# Mutating a nanobody against a Flavobacteriales DUF1801 protein

The target was a DUF1801 domain-containing protein from a Flavobacteriales bacterium.

Target sequence: MLRTMPGTKPEGRPAVEAWITRVKPELQPIAYCIDALILEALPDVVCTVKWNVPFYGLRGQGWIVSVNAFNAHVKLLFFDGPKLTPTLPVGKGNNAIDYRSLEDVDEKQVKAWLKQAEKLPGWLKVEQGM

Starting nanobody, numbered sequentially along the chain: QVQLVETGGGSVQAGDSLTLSCAASERIENFDILGWYRQVPGKEREPVAALFKFGDFTNYADSVEGRFTISRDNAKNTMYLRMSSLKPEDTAVYYCAALSRDSEGLDFNYWGQGTQVTVSS

Backbone model:
């Protein structure tokens, strides 16, 4: 973990890791699991935290997924979710999945969705210097 | 050019509620993210709340979680920040902001001019 000076906000991996430590303790295992699956499936992924939400994207493409934590679940959102198979279970246009326990995480399915999304444009553009 | 205009600021007592409005000059469903920021003089602008285009993804600063609610009304072309249980620490200029699909990166590209909220103890 990169050291940050007082009064500065971390960027990239340190920011995502710090964000996970602020997730409710009962949801942290889910957040760590999803983060690890994204890193495994997308080895060149870059990440940032904006609006207290982690975003994961690919340089030269767009943002692929975001992760958010709510009172009782962690949401994994795919920006190209409607184009993925099988259809994602929740969210507007079937673009998301909610996890309430670590046992709910189907690791093979998550990686399969990520590998499909890797080949799609994503949302906006990730800056090359990230 | 897109214009965002905040209204609803004012002076209130600690514990009061206040709702800010942000009217947009074009349809707000065309923006990918809508947000509220605040700034205390001498400090950097900080995020307060954000709402994603896909409707169900909202987020809040830890300091306002459970007290503030961001929402939108597409028919009125307006977004809102409902603030309850206000504290003196919530005193700031509040800005609404929007991120359009033509943005490079995740930074808001449209901002309002701000509205002052003052909370007295």
């Amino acid at each position: 973990m990169l050291r940050t000076m007082p009064g500065t906000k971390p960027e990239g991996r340190p920011a995502v890791e710090a964000w996970i430590t602020r997730v409710k303790p009962e949801l942290q295992p889910i957040a760590y699991c999803i983060d690890a699956l994204i890193l495994e499936a997308l080895p060149d992924v870059v990440c940032t935290v904006k609006w207290n939400v982690p975003f994961y994207g690919l340089r030269g493409q767009g943002w692929i997924v975001s992760v958010n934590a709510f009172n009782a679940h962690v949401k994994l959102l795919f920006f190209d979710g409607p184009k993925l198979t099988p259809t994602l279970p929740v969210g507007k246009g079937n673009n998301a999945i909610d996890y309430r326990s670590l046992e709910d995480v189907d690791e093979k399915q998550v990686k399969a969705w990520l590998k499909q999304a890797e080949k799609l444009p994503g949302w906006l553009k990730v800056e090359q210097g990230m | 050019q897109v214009q965002l205009v905040e209204t609803g600021g004012g002076s209130v007592q600690a514990g009061d509620s206040l709702t800010l409005s942000c009217a947009a000059s074009e349809r707000i469903e065309n923006f990918d993210i809508l947000g509220w920021y605040r700034q205390v003089p001498g400090k950097e602008r900080e995020p307060v709340a954000a709402l994603f285009k896909f409707g169900d993804f909202t987020n809040y600063a830890d300091s306002v979680e459970g007290r503030f609610t961001i929402s939108r009304d597409n028919a009125k072309n307006t977004m809102y920040l409902r603030m309850s249980s206000l504290k003196p620490e919530d005193t700031a200029v509040y800005y609404c902001a929007a991120l359009s699909r033509d943005s490079e990166g995740l930074d808001f590209n449209y901002w309002g001019q701000g509205t002052q909220v003052t909370v007295s103890s």

All structures and outcomes below came from a structural model and remain predictions, untested by experiment.

## Lys53Leu + Leu106Met

Binder Lys53, in CDR2, had no stable contact, while Leu106, in CDR3, lay against target Lys50, Trp51, Phe55, Trp63 and Trp123. The mutant was predicted to bind more tightly than the starting design and became the baseline.

Met106 kept all five partners, Leu53 grazed target Lys92, and binder Phe54 gained a backbone hydrogen bond to target Asn95. Flexible methionine may have suited the aromatic pocket, or removing a positive charge near Lys92 may have helped.

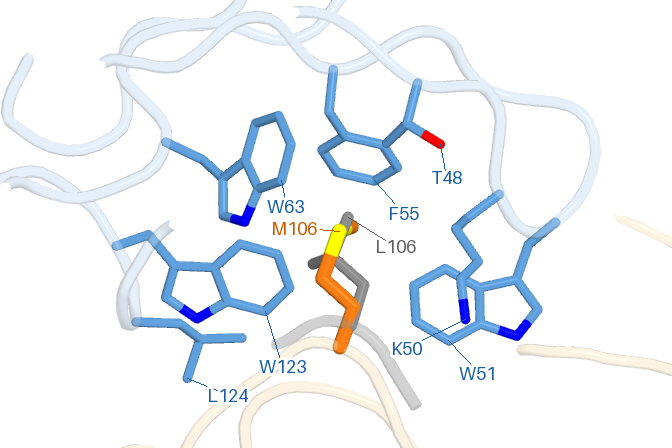
Leu106Met among target Lys50, Trp51, Phe55, Trp63 and Trp123, with the old side chain gray, the new one orange and the target blue. These views use one predicted model apiece and draw its polar contacts as dashes; only those that persist from model to model count as bonds in the text.

## Phe54Tyr + Arg101Trp

Binder Phe54, in CDR2, nestled against target Phe55, Leu77, Phe79 and Trp123; Arg101, in CDR3, only brushed target Leu124. Predicted affinity decreased sharply.

The model found no reliable binding arrangement. Tyrosine's hydroxyl may have been unwelcome in a hydrophobic patch, though the bulky tryptophan could also have interfered.

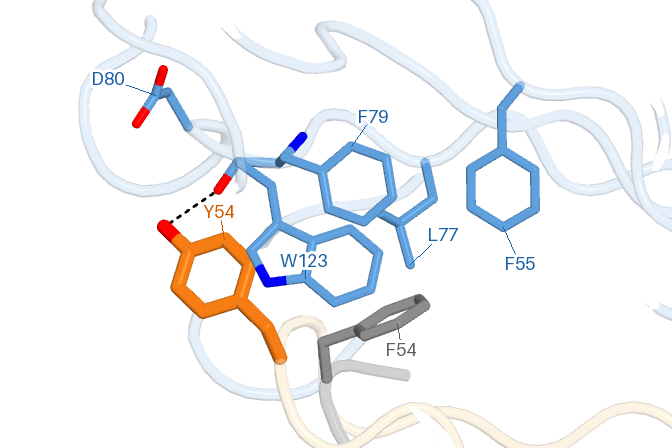
Phe54Tyr beside target Phe55, Leu77, Phe79 and Trp123.

## Ile33Phe + Phe54Ser + Phe108Ile

Binder Ile33, in CDR1, touched target Trp51 and Trp123, Phe54 covered the hydrophobic patch, and Phe108, in CDR3, met Trp51. This mutant was far inferior by the score.

Its placement was uncertain. Small, polar serine probably left the patch uncovered, while the other mutations reshaped the surface facing Trp51.

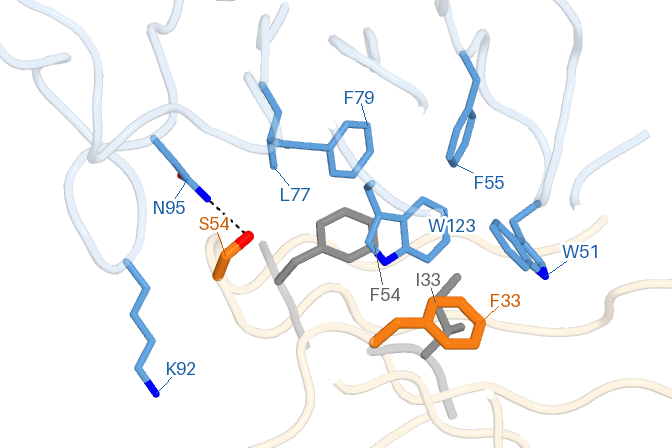
Phe54Ser and Ile33Phe near target Trp51, Phe79 and Trp123.

## Phe54Tyr + Ser100Pro + Ser103Phe

Tyrosine again replaced Phe54 at the patch, now alongside mutations of two CDR3 serines that skimmed target Leu124. The predicted effect was strongly negative.

No dependable complex emerged. The recurring hydroxyl was one suspect, but proline could also have distorted CDR3 by restricting its backbone.

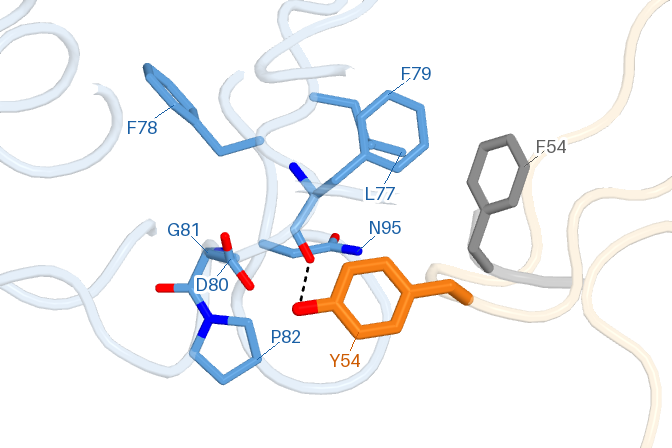
Phe54Tyr near target Leu77, Phe79 and Asn95.

## Asp32Glu + Phe54Met + Gly55Thr

Binder Asp32, in CDR1, hydrogen-bonded to target Trp123. In CDR2, Phe54 filled the patch and Gly55 lightly touched target Leu77. The mutant was predicted to bind much more weakly.

Glu32 still touched Trp123 but lost the hydrogen bond. Met54 retained only target Phe79 and Trp123, and its backbone bond to Asn95 disappeared. New contacts from Thr55 to target Leu77 and from binder Phe52 to target Phe55 apparently could not compensate.

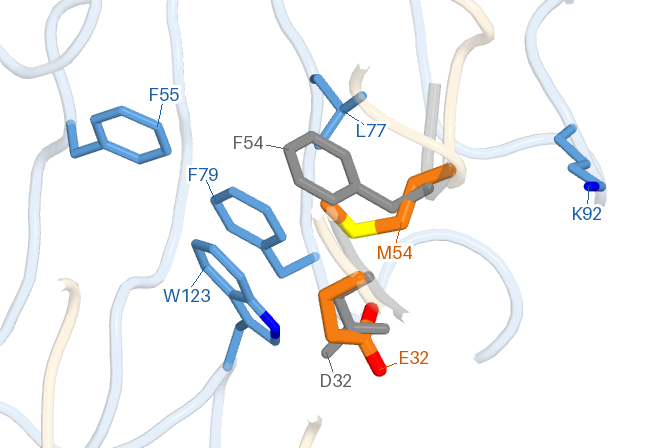
Phe54Met and Asp32Glu near target Phe55, Leu77, Phe79 and Trp123.

## Phe54Val + Arg101Asn + Met106Val

Binder Phe54 and Met106 each occupied a hydrophobic site, whereas Arg101 sat at the fringe by target Leu124. The combination was expected to hurt badly.

The model could not place this mutant convincingly. Valine is hydrophobic but short, and probably underfilled both sites.

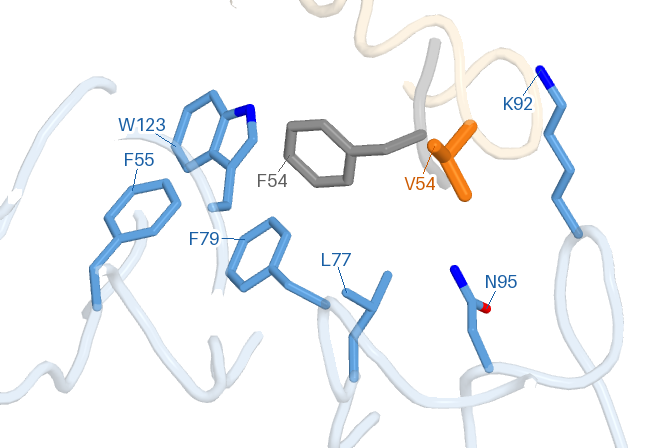
Phe54Val, superimposed on the baseline pose, near target Phe55, Leu77, Phe79 and Trp123.

## Arg101Phe + Ser103Arg

Both original CDR3 residues made only glancing contact with target Leu124. Predicted affinity fell steeply.

The binding mode became uncertain, which such slight contacts did not explain. These residues may have mattered for the loop's shape.

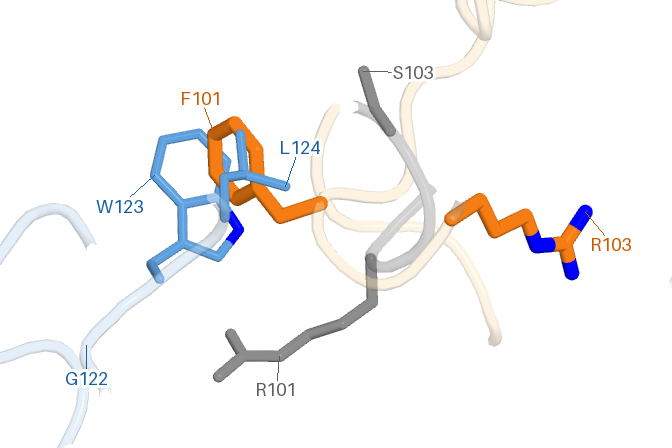
Arg101Phe and Ser103Arg, overlaid on the baseline pose, near target Gly122, Trp123 and Leu124.

## Phe54Val + Phe57Leu + Phe108Leu

Three binder rings were replaced: Phe54 at the patch, Phe57 of CDR2 against target Val53 and Phe70, and Phe108 against target Trp51. By the score, the mutant was greatly inferior.

No trustworthy pose remained. Smaller aliphatic side chains probably could not reproduce the broad contacts of flat rings, though the three effects were inseparable.

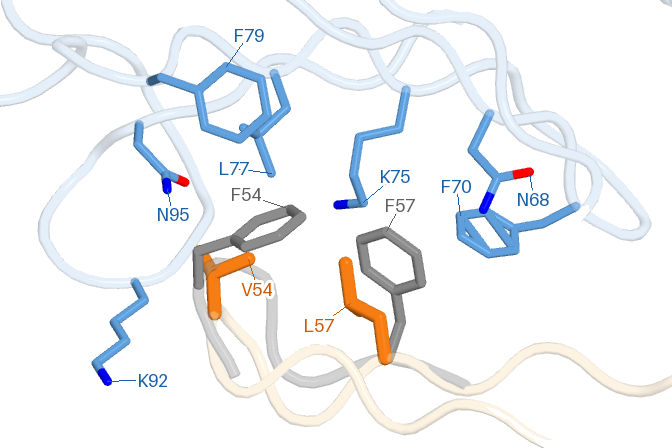
Phe54Val and Phe57Leu, placed on the baseline pose, near target Phe70, Leu77 and Phe79.

## Leu99Tyr + Met106Phe

In CDR3, Leu99 rested against target Leu124 and Met106 sat in the aromatic pocket. Much weaker binding was predicted.

The model did not settle on an interface. Rigid rings may have crowded spaces that accommodated aliphatic chains.

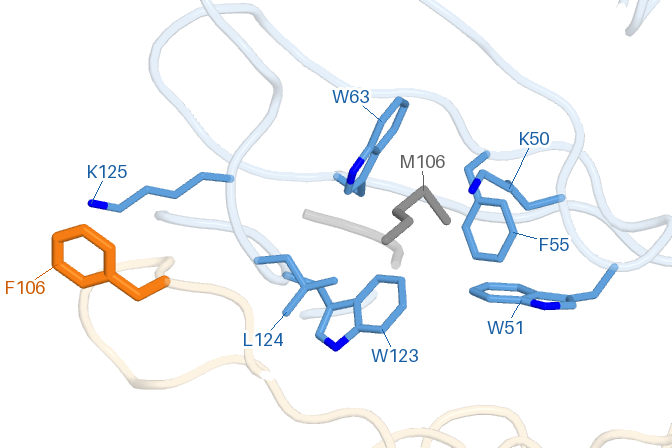
Met106Phe, superimposed on the baseline pose, among target Trp51, Phe55, Trp63 and Trp123.

## Leu53Asp + Met106Glu

Binder Leu53 grazed target Lys92, and Met106 lay between target Lys50 and the aromatic rings. The predicted effect was heavily negative.

The complex could not be modelled reliably. Although each new acid had a lysine nearby, burying glutamate's charge in the pocket probably cost more than any attraction repaid.

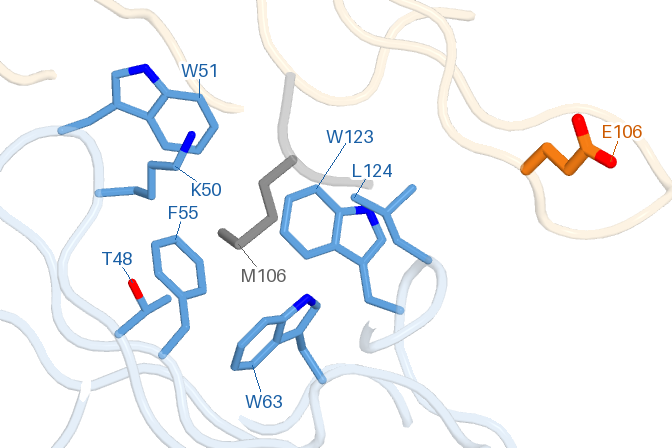
Met106Glu, overlaid on the baseline pose, beside target Lys50, Trp51, Trp63 and Trp123.

## Phe54Val + Glu104Gln

Binder Phe54 spanned the patch, while Glu104, in CDR3, just reached target Lys125. This pair was expected to hurt severely.

The nanobody's position was again unresolved. Losing the ring seemed the likelier cause, although glutamine also removed a charge complementary to Lys125.

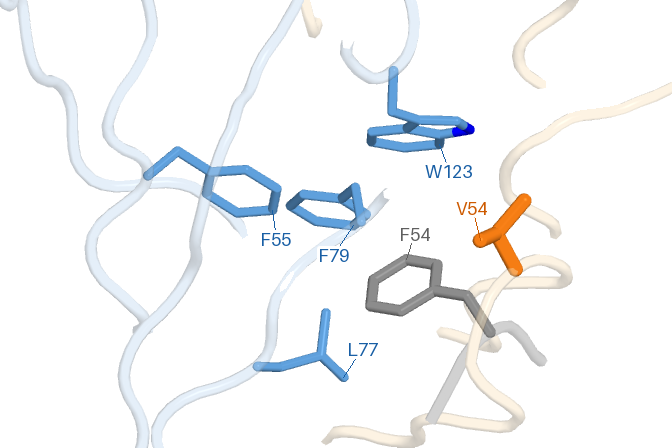
Phe54Val beside target Phe55, Leu77, Phe79 and Trp123.

## Asp32Ile + Leu53Met + Phe54Leu

Binder Asp32 hydrogen-bonded to target Trp123, Leu53 brushed target Lys92, and Phe54 covered the patch. Predicted affinity decreased.

Ile32 touched Trp123 without the hydrogen bond, Met53 had no lasting partner, and Leu54 kept only target Phe79. Binder Phe52 and Leu99 gained contacts with target Phe55 and Trp123, respectively, but these apparently did not make up the losses.

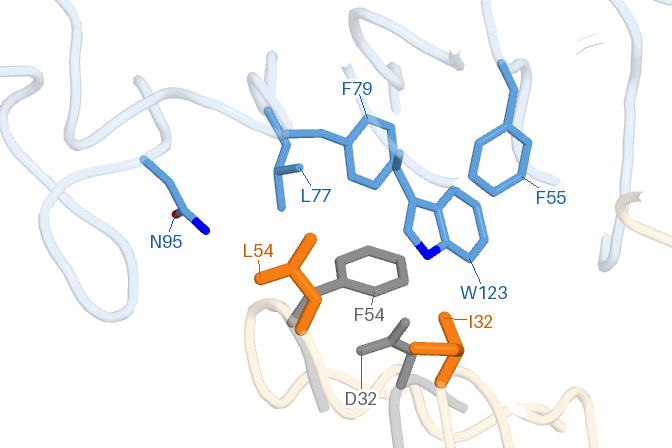
Phe54Leu and Asp32Ile near target Phe79, Asn95 and Trp123.

## Glu104Leu + Gly105Lys + Phe108Tyr

In CDR3, Glu104 skimmed target Lys125, Gly105 skimmed Leu124 and Lys125, and Phe108 leaned on Trp51. The mutant was predicted to bind far more tightly and became the new baseline.

Leu104 formed a backbone-to-backbone hydrogen bond with target Lys125, Lys105 only grazed Leu124, and Tyr108 preserved the ring contact with Trp51. Binder Phe52, Phe57 and Leu99 gained contacts with target Val53, Asn68 and Trp51, respectively. These scattered gains suggested better overall seating, which could not be credited to any one mutation.

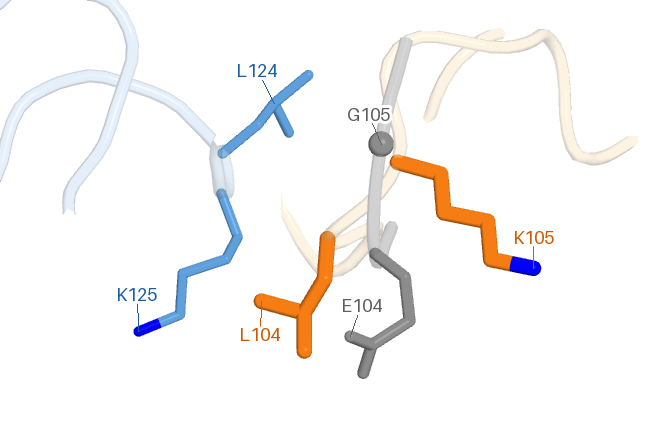
Glu104Leu and Gly105Lys beside target Leu124 and Lys125.

## Asp32Ser + Gly55Leu + Tyr108Asn

Binder Asp32 hydrogen-bonded to target Trp123, Gly55 lay close to target Leu77, and Tyr108 met target Trp51. The result was inferior by the score.

Ser32 and Asn108 scarcely reached their tryptophans. Leu55 contacted target Leu77 and Phe79 but may have displaced binder Phe54, which lost target Phe55, Leu77 and the bond to Asn95. Gains elsewhere, including a backbone hydrogen bond from framework Pro47 to target Asn52, appeared insufficient.

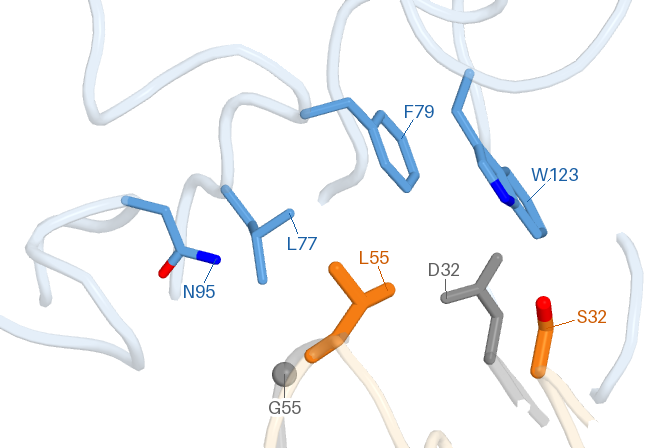
Gly55Leu and Asp32Ser near target Leu77, Phe79, Asn95 and Trp123.

## Leu104Tyr + Tyr108His

Binder Leu104 held the backbone bond to target Lys125, and Tyr108 lay against target Trp51. The predicted effect was negative.

Tyr104 rested against Lys125 without that bond, while His108 still touched Trp51. Either the missing bond or histidine's smaller, more polar ring could have been responsible.

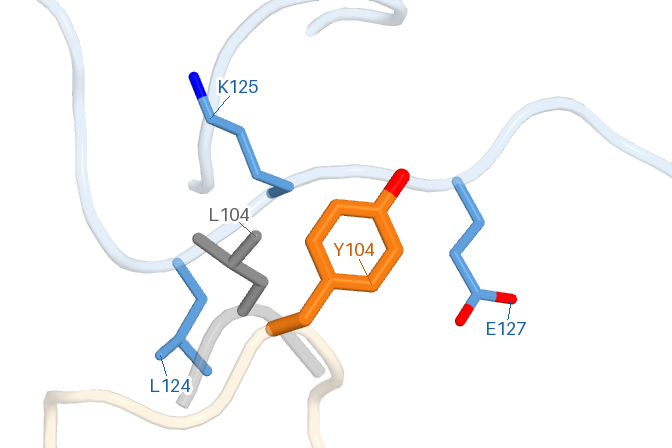
Leu104Tyr near target Leu124, Lys125 and Glu127.

## Leu104Glu + Met106Asp

Binder Leu104 bonded to the backbone of target Lys125. Met106 filled the pocket and, in this baseline, made a backbone hydrogen bond to target Lys50. Predicted affinity dropped dramatically.

No credible pose was found. Since earlier designs had accommodated Glu104, the likelier cause was a short, charged aspartate among aromatic rings.

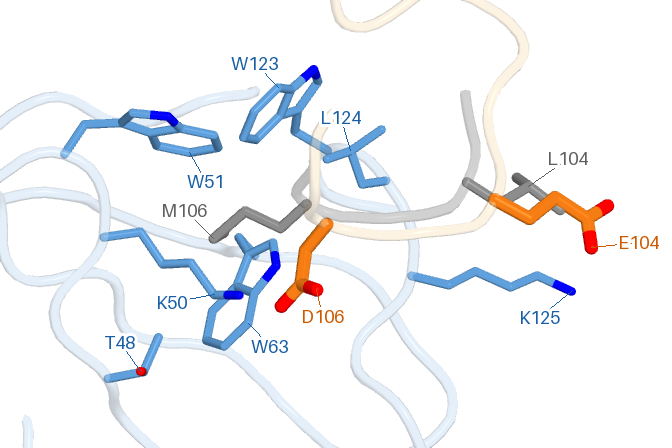
Met106Asp and Leu104Glu near target Lys50, Trp51, Trp123 and Lys125.

## Phe54Val + Leu104Lys

Binder Phe54 covered the patch, and Leu104 made the backbone bond to target Lys125. The mutant was predicted to bind more weakly.

Lys104 kept that bond, so it did not require leucine. Val54 retained the bond to target Asn95 but touched only Phe79 within the patch. Binder Phe52 traded target Val53 for Phe55, while binder Phe57 and Leu99 lost target Asn68 and Trp123, respectively. Incomplete coverage of the patch was a plausible cause.

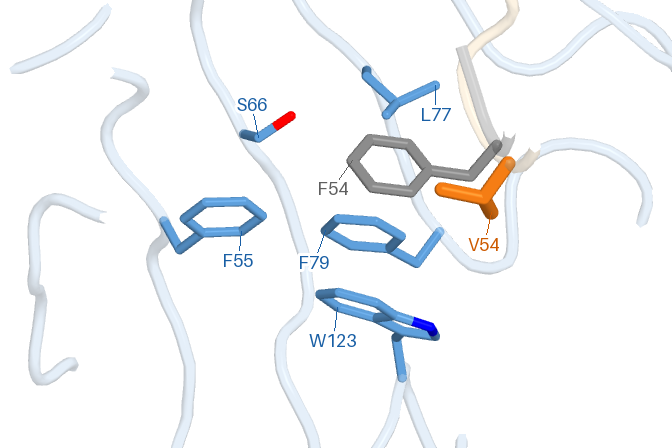
Phe54Val near target Phe55, Leu77, Phe79 and Trp123.

## What the predictions favored

The best design carried Lys53Leu + Glu104Leu + Gly105Lys + Leu106Met + Phe108Tyr. It was far superior to the start by the score, and its interface was modelled with confidence.

Final nanobody: QVQLVETGGGSVQAGDSLTLSCAASERIENFDILGWYRQVPGKEREPVAALFLFGDFTNYADSVEGRFTISRDNAKNTMYLRMSSLKPEDTAVYYCAALSRDSLKMDYNYWGQGTQVTVSS

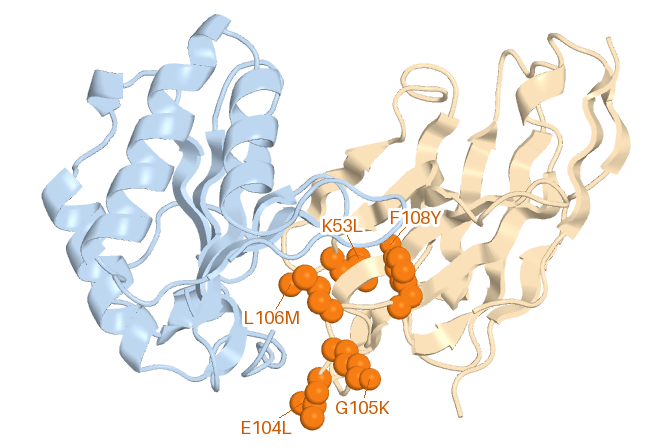
The final complex, with the target pale blue, the binder pale orange and side chains differing from the start as orange spheres.

The predictions favored close hydrophobic coverage of the target's aromatic residues. Binder position 54 appeared to need phenylalanine against target Phe55, Leu77, Phe79 and Trp123: every mutant replacing it was inferior, although none changed it alone. Position 106 suited methionine or leucine in the pocket lined by target Lys50, Trp51, Phe55, Trp63 and Trp123. Binder Ile33, Phe52, Leu99 and a phenylalanine or tyrosine at 108 surrounded target Trp51, while binder Phe57 covered target Val53, Asn68 and Phe70.

Polar links completed the favored interface. Binder Asp32 hydrogen-bonded to target Trp123, Asn59 to the backbone of target Trp51 and Asn52, and Asp107 formed a salt bridge with target Lys50. The binder backbone at 54, 104 and 106 bonded to target Asn95, Lys125 and Lys50, respectively.

With the caution that mutations were always combined, the predictions argued against shrinking or hydroxylating Phe54, replacing Asp32 or Gly55, placing acids, valine or phenylalanine at 106, and introducing aromatic bulk at 99, 101 or 103.